The target is a HemN C-terminal domain-containing protein from Vibrio: MQSNLCLQLHSSLHMDSLTLLRYLTLQPMGICHFAEIQSSITDYLSHPIDKVLNTLQSSDCIHLKENRIALTDFGLDFVEMNNYT

The starting binder is a 123-residue nanobody: QVQLVETGGGLVQAGGSLRLSCVASGGTFSDYLMGWFRQAPGKERDFVAGISRSGDRTYYQDSVKGRFTISRDNAKNTVYLQMNSLKPEDTAVYYCKAVWETLPRRRRYASVWGRGTLVTVSS

Predicted complex (target, then binder):
């Protein structure tokens, strides 16, 4: 039980980044309010959501403006690069 | 058909450097998102680095950031991975992957993998 929980909680920053980006691909126009993503996603991340967002913003995978988070074309491309197909 | 061929793998001591190349044939290379992945024995294939179609944006796995550099030369249909400060944990078969948008109305993306090139980092 505990070893499985540790494995389930041990996601890399890369995996957390993909989790957040995939959530955005499901949102209208790839846009989501910060409060909504924070409430919807935080429990699925191993890293603090601020660290994941900063990583994605520095890579131009998202834009942060005011209280909104928007998926960029590069962010969508990154998701597709990492899709299994 | 799009085909990818990786070269440049080999045996190198820890702290050393290698440069991998991936040459694409078929299709229009400037339309491809390019990436490098690696697979260590008994592990799943892991993302290493990706580069935009024009080469103006890149993304790296944390474990290689600052040590590895992805680049592309669209005139030569080639994507590169410069690997510096290599560690034994970088030992893996390295694969390049191409992803492109297909007919926009029907399908969004397609992809193809290369055959892989072995990198062994000894201590």
């Amino acid at each position: 039980m505990q070893s499985n929980l540790c494995l389930q909680l041990h996601s890399s920053l890369h995996m957390d980044s993909l989790t957040l980006l995939r959530y955005l691909t499901l949102q209208p126009m790839g846009i989501c309010h910060f409060a909504e993503i924070q409430s919807s996603i935080t429990d699925y991340l191993s890293h603090p959501i601020d660290k994941v967002l900063n990583t994605l913003q520095s890579s131009d995978c998202i834009h942060l403006k005011e209280n909104r988070i928007a998926l960029t074309d590069f962010g969508l491309d990154f998701v597709e690069m990492n899709n299994y197909t | 058909q799009v085909q990818l061929v990786e070269t440049g793998g080999g045996l190198v001591q820890a702290g050393g450097s290698l440069r991998l190349s991936c040459v694409a044939s078929g299709g229009t290379f400037s339309d491809y998102l390019m990436g490098w992945f690696r697979q260590a024995p008994g592990k799943e294939r892991d993302f290493v680095a990706g580069i935009s179609r024009s080469g103006d944006r890149t993304y790296y796995q944390d474990s290689v950031k600052g040590r590895f550099t992805i680049s592309r030369d669209n005139a030569k249909n080639t994507v590169y991975l410069q690997m510096n400060s290599l560690k034994p944990e970088d030992t893996a078969v390295y694969y390049c992957k191409a992803v492109w948008e297909t007919l926009p109305r029907r399908r969004r993306y397609a992809s193809v993998w290369g055959r892989g090139t072995l990198v062994t980092v000894s201590s």

The site is mostly helical. Target F74, F78 and M81 offer hydrophobic surface, with acidic D77 and E80 beside them, L13, H14 and S59 on other helical stretches, and D60 and N83 in loops. The binder meets it with all three CDRs and with framework residues F37, F47, Q61 and D62. Numbering is sequential along each chain and follows no antibody scheme.

Every binding verdict is a prediction from a modelled interface, so structures and outcomes alike are computed, not measured. Each step mutates the working design, the best so far, and is compared with it.

Step 1 is T58D in CDR2, where the threonine only grazes target F74. Affinity will probably stay put, and the working design stands. The pose shifts: the aspartate brushes target L5 and C6, while binder F47, S52 and Y59 lose their packing on target F78, F74 and S59, respectively. The contacts do not explain why these losses cost so little.

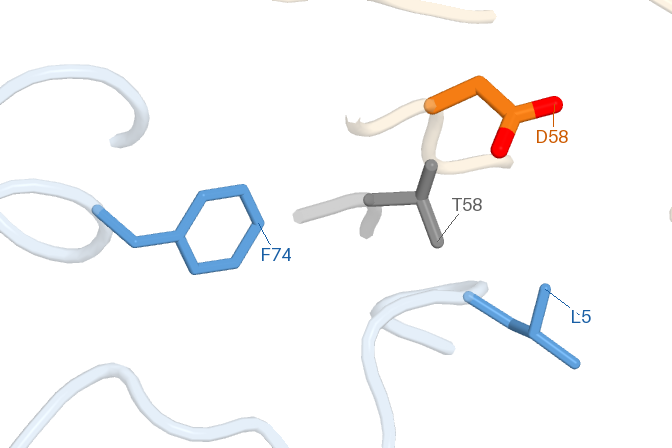
T58D near target L5 and F74, with the old side chain gray, the new one orange and target residues blue. In every panel, a dashed line is a polar contact in that particular model; the discussion ignores those that don't recur across predictions.

Step 2 is Y59N/S111V. Binder Y59, in CDR2, hydrogen-bonds to target S17 and packs against S59, C61, F74 and F78, while binder S111, in CDR3, has no steady contact. With both mutations in place, the binder plausibly binds far worse, and they are dropped. No reliable pose emerges. Asparagine may be a poor substitute for a ring beside two phenylalanines, though the valine could also contribute.

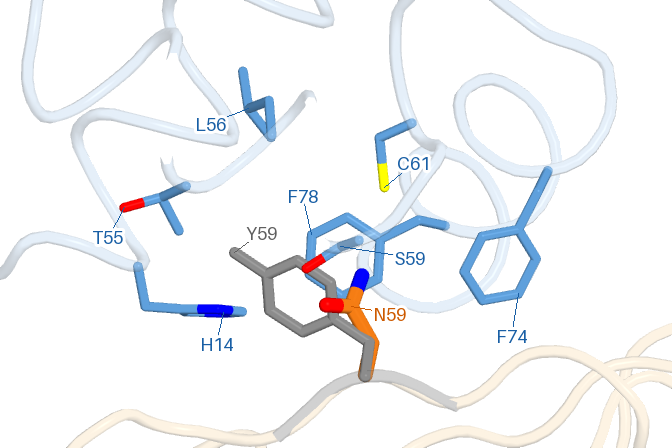
Y59N laid onto the earlier pose, with target residues including S59, C61, F74 and F78.

Step 3 is S52F/Y109D. Binder S52, in CDR2, rests on target F74, and binder Y109, in CDR3, lies against target E80. Predicted affinity falls sharply, so neither is kept. The model cannot place the binder with confidence. Phenylalanine may overfill a space suited to serine, and aspartate would bring negative charge to an already acidic patch.

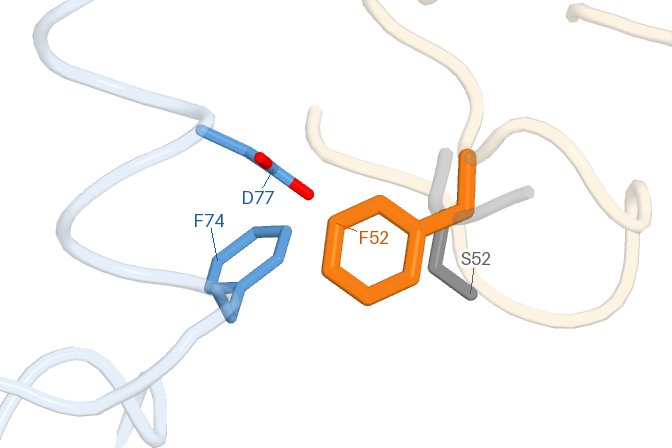
S52F with target F74 and D77.

Step 4, S52Y/K97Y, replaces the same serine on target F74 along with a CDR3 lysine that packs on target M81 and hydrogen-bonds to the backbone of M81 and N83. From what the model says, the pair likely weakens binding greatly, and it is discarded. The pose is uncertain. A ring at 52 could again cause crowding, and tyrosine at 97 is unlikely to reproduce the lysine's backbone bonds.

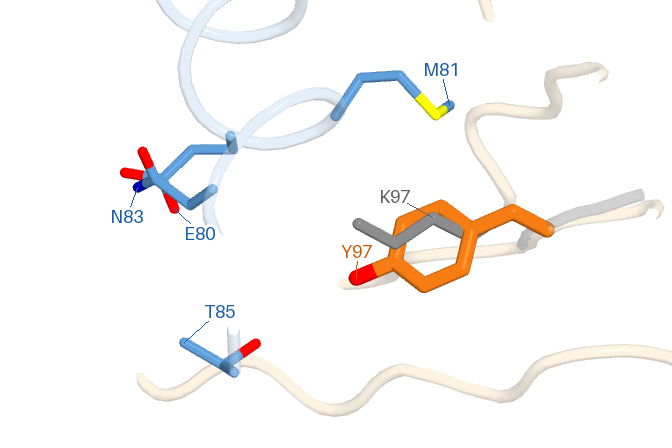
K97Y laid onto the earlier pose, with target E80, M81, N83 and T85.

Step 5 is K97E/R108H, both in CDR3. Binder K97 holds the target backbone at M81 and N83, whereas R108 has no lasting contact. The modelled interaction is badly undermined, and the working design stays. No dependable pose is found. The charge reversal is the natural suspect, since glutamate cannot donate hydrogen bonds to backbone carbonyls, but it is not tested alone.

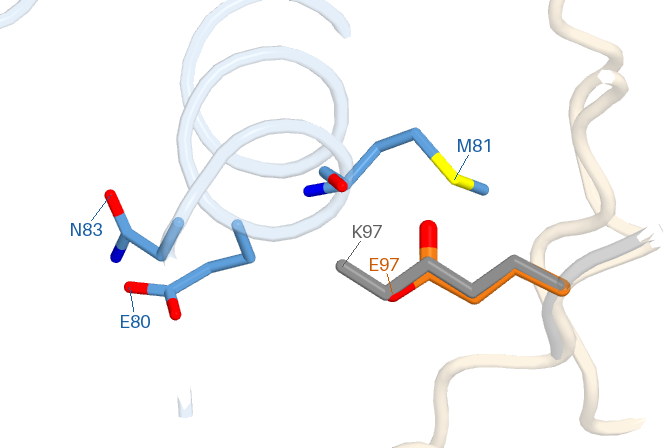
K97E laid onto the earlier pose, with target E80, M81 and N83.

Step 6 is L33I/G35L in CDR1. The leucine packs against target D77, and the glycine just reaches target M81. The expected change in binding is a large decrease, so the pair is set aside. The binder finds no convincing placement. Isoleucine keeps the size of residue 33, so the likelier problem is a leucine at 35 taking up room that target M81 needs.

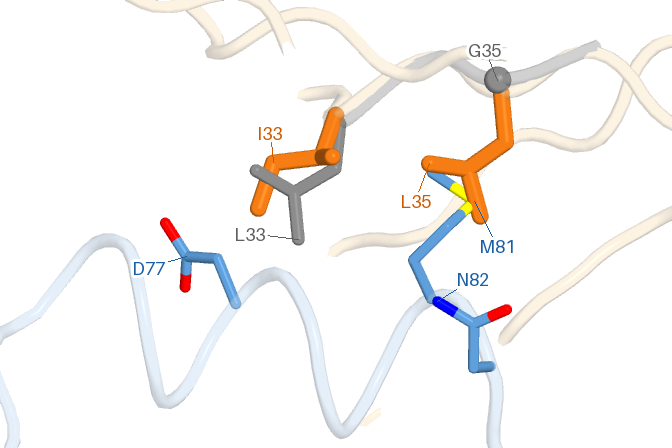
L33I/G35L laid onto the earlier pose, with target D77, M81 and N82.

Step 7 is D31R/E101I, in CDR1 and CDR3, where neither original residue touches the target steadily. Affinity will probably decrease, and the pair is not kept. The new residues make no steady contact either, and binder Y59 loses its packing on target C61. The contacts offer little explanation, although an indirect effect on loop shape is possible.

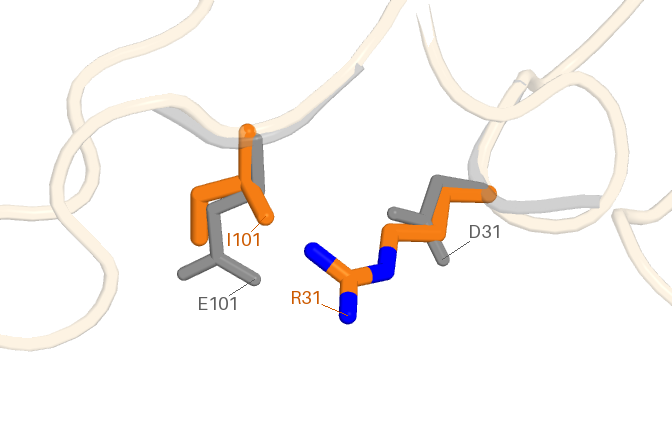
D31R/E101I with the old binder laid onto the new pose and no target residue near enough to draw.

Step 8 is R53S/Y109G. Binder R53, in CDR2, forms a salt bridge with target D77, and binder Y109 packs on target E80. With these mutations the binder plausibly binds much more weakly, and both are dropped. No trustworthy pose remains. The pair removes a complementary charge and a broad ring from the acidic patch, and either loss could matter.

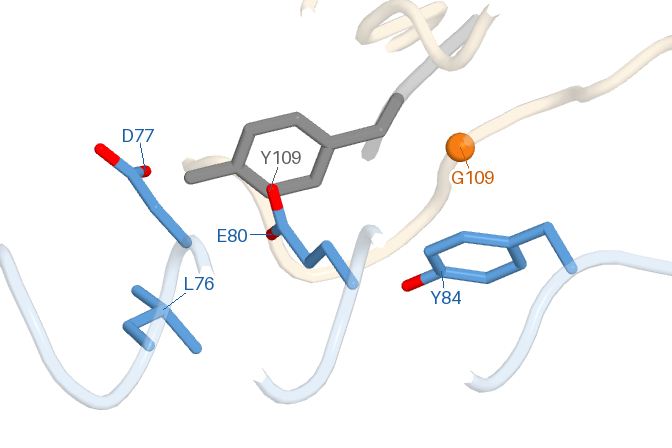
Y109G with target L76, D77, E80 and Y84.

Step 9 is L33I/R57K. Binder L33 sits on target D77, and binder R57, in CDR2, lies against target D60 and F74. Predicted affinity increases, and this becomes the working design. I33 now reaches target M81 as well as D77, while K57 keeps the arginine's packing and adds a salt bridge to D60. Either gain could be responsible. That isoleucine fits here also points to G35L as the trouble in step 6.

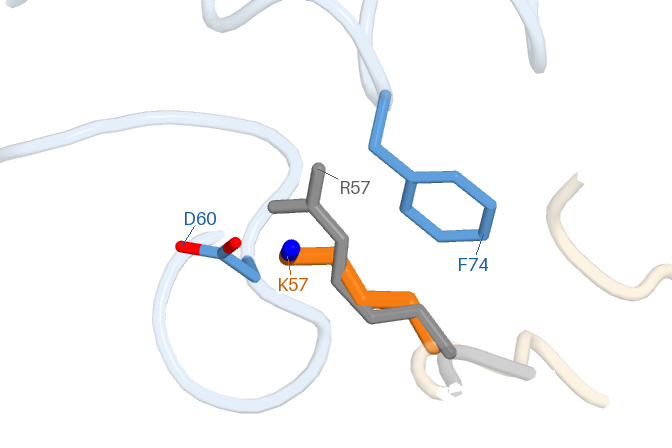
R57K with target D60 and F74.

Step 10 is V99I in CDR3, where the valine packs on target M81. From what the model says, it likely has little effect on binding, so valine stays. Isoleucine touches target E80 as well as M81. There seems to be room for the extra carbon, but contact with a charged side chain may be worth little.

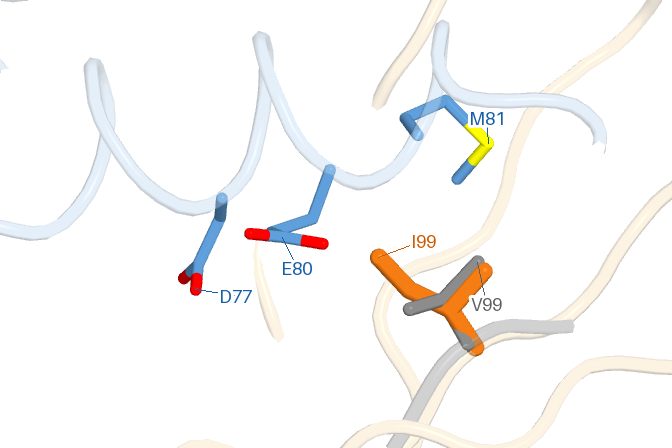
V99I with target D77, E80 and M81.

Step 11, R53P, replaces the arginine that pairs with target D77. The modelled interaction is weakened, and arginine is retained. Proline scarcely reaches D77. The lost salt bridge is the simplest explanation, though proline may also constrain CDR2.

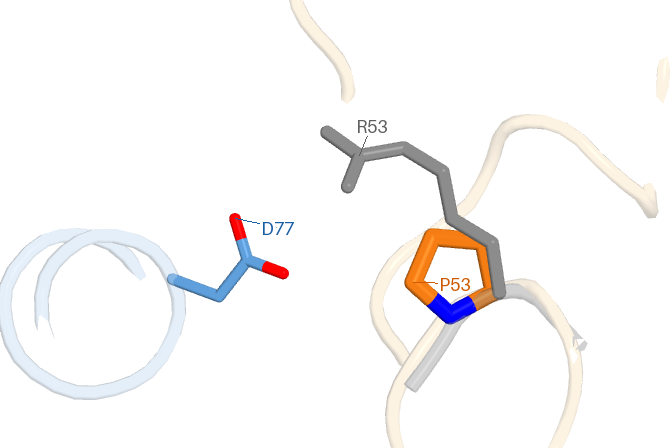
R53P with target D77.

Step 12 is T58P, at a threonine that lightly touches target S59 and F74. The expected change in binding is a decrease, and the mutation is rejected. Proline makes no steady contact, and both its neighbours suffer: binder K57 stops packing on target D60, and binder Y59 loses its hydrogen bond to target S17. Proline probably distorts the backbone that positions them.

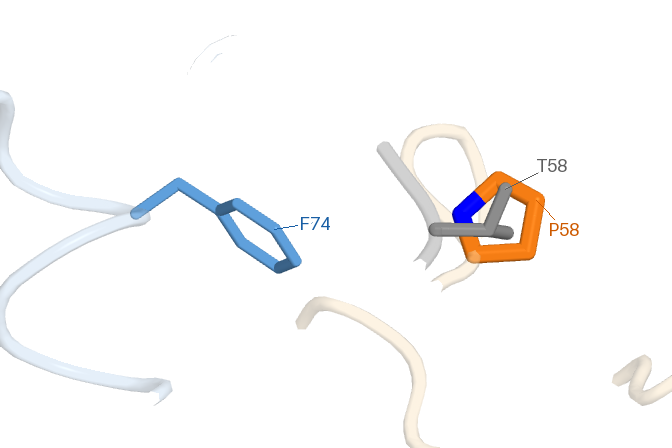
T58P with target F74.

Step 13 is Y59H. The tyrosine hydrogen-bonds to target S17 and contacts S59, C61, F74 and F78. Affinity will probably increase, and the mutation joins the working design. Histidine keeps the packing on target S59, F74 and F78 and hydrogen-bonds to S59 instead of S17. The C61 contact goes, as do binder F47's packing on target N82 and binder K97's bond to target N83. A compact polar ring may simply fit better, keeping an aromatic face that the asparagine of step 2 lacks.

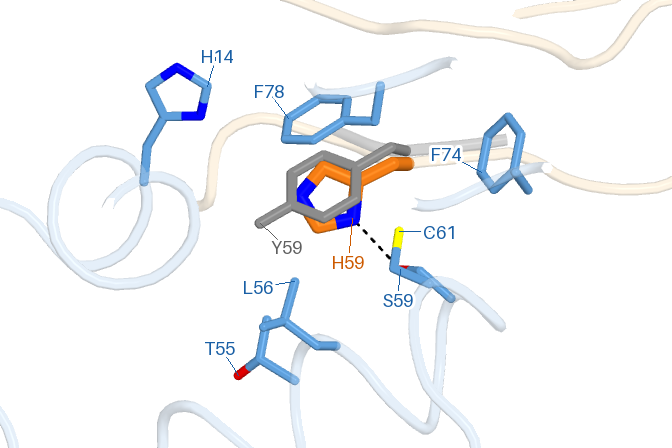
Y59H with target residues including S59, C61, F74 and F78.

Step 14 is V99W/Y109M, replacing CDR3 residues that rest on target M81 and E80, respectively. With the pair in place, the binder plausibly binds far worse, and it is discarded. The model settles on no clear pose. Tryptophan may be too large for a position that accepts isoleucine, and methionine gives up the tyrosine's ring and hydroxyl.

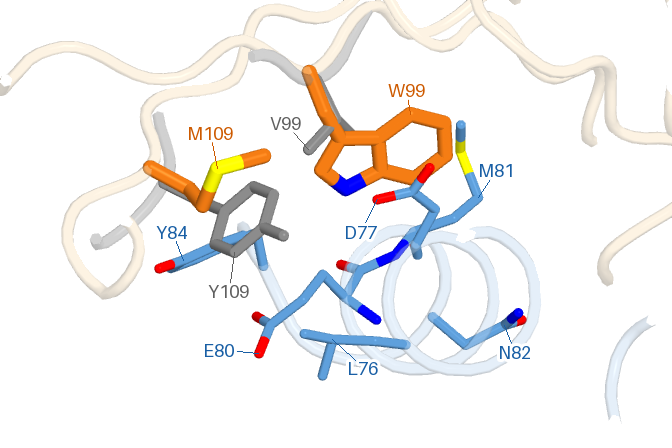
V99W/Y109M laid onto the earlier pose, with target residues including D77, E80 and M81.

Step 15 is R53Y, again at the salt bridge to target D77. Predicted affinity decreases, so arginine stays. Tyrosine packs on D77 and hydrogen-bonds to it, binder F37 and W113 gain contact with target Y84, and binder K97 recovers its bond to target N83. These additions apparently do not make up for the charge, which fits the result with proline.

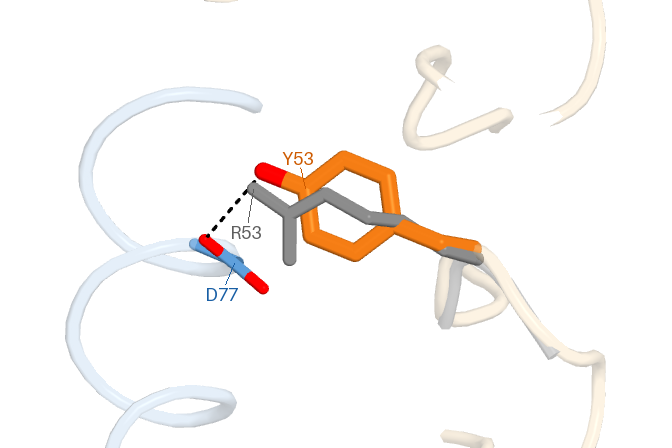
R53Y with target D77.

Step 16 is K97V. The lysine packs on target M81 and hydrogen-bonds to its backbone. From what the model says, the mutation likely diminishes binding severely, and it is dropped. Valine still touches M81 but cannot make the bond. This single mutation suggests that the lysine's reach and charged tip matter, and that their loss could account for steps 4 and 5.

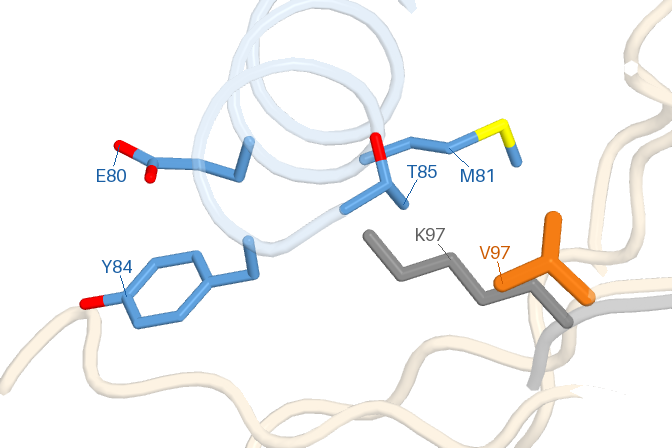
K97V with target E80, M81, Y84 and T85.

Step 17 is I33Q/S111D. Binder I33 packs against target D77 and M81, and binder S111 skims target Y84. The modelled interaction is heavily undermined, and neither mutation is kept. No pose can be trusted. Glutamine puts a polar group beside the methionine, and aspartate adds negative charge near an acidic surface, but their effects cannot be separated.

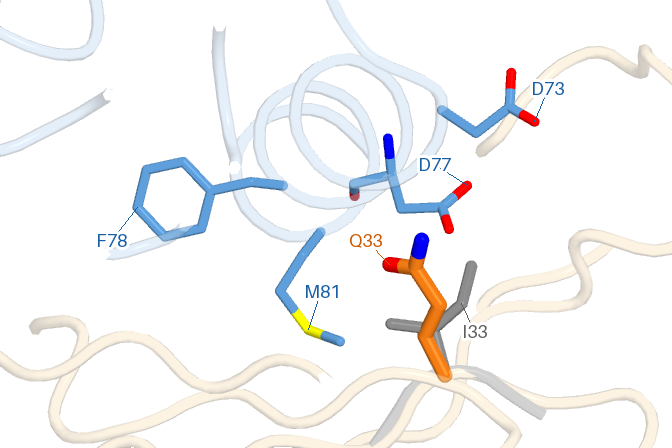
I33Q laid onto the earlier pose, with target D73, D77, F78 and M81.

Step 18 is S111L, at the serine that just touches target Y84. Essentially no change in binding is expected, and serine stays. Leucine does pack on Y84, but this contact seems peripheral. Its tolerance of a hydrophobic residue makes position 111 the less likely cause of the result in step 2.

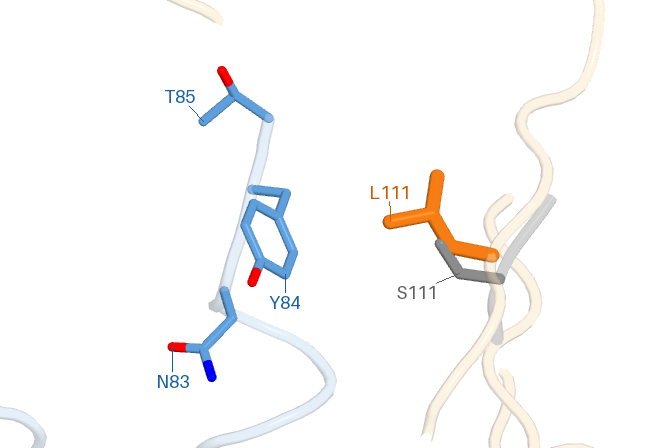
S111L with target N83, Y84 and T85.

Step 19 is T58I/V99I. Binder T58 grazes target S59 and F74, and binder V99 packs on target M81. Affinity will probably increase, and the pair enters the working design. I58 touches the same residues just as lightly, I99 adds target E80, and binder F47 regains target N82. Binder E101 also comes near target D77, a pairing of like charges. V99I alone made little difference on an earlier background, so I58 or the combination may be responsible, but the contacts do not settle it.

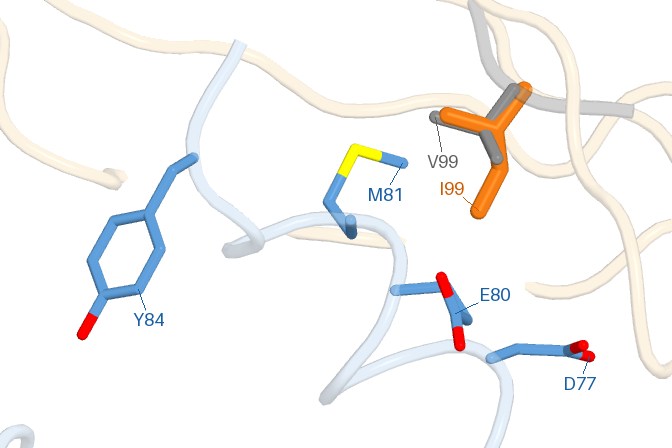
V99I with target D77, E80, M81 and Y84.

The best design overall carries L33I/R57K/T58I/Y59H/V99I. It has a confidently modelled interface and is predicted to bind far better than the starting nanobody. Its sequence is: QVQLVETGGGLVQAGGSLRLSCVASGGTFSDYIMGWFRQAPGKERDFVAGISRSGDKIHYQDSVKGRFTISRDNAKNTVYLQMNSLKPEDTAVYYCKAIWETLPRRRRYASVWGRGTLVTVSS

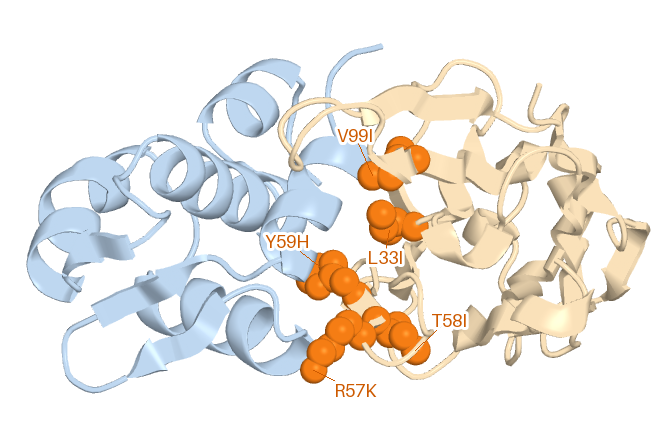
The final complex, with the target pale blue, the binder pale orange and side chains that differ from the start as orange spheres.

For this target, the predictions favor well-placed positive charges around a snug hydrophobic centre. The clearest needs are binder K97, bonding to the backbone of target M81, and binder R53, pairing with target D77. Binder K57 adds a salt bridge to target D60. Target M81 suits medium aliphatic side chains at binder 33 and 99, alongside framework F37. Target F74 and F78 suit a ring at binder 59, preferably histidine, which also bonds to target S59, while framework F47 covers F78.

The predictions also favor keeping binder G35 and S52 small and retaining Y109, which ends up packing on target E80 and hydrogen-bonding to D77, although these three are only ever changed in pairs. Binder 58 and 111 are more permissive. The things to avoid are losing the charge at binder 53 or 97, proline at 58, and probably bulky residues at 35, 52 or 99. Added contacts alone do not reliably raise predicted affinity.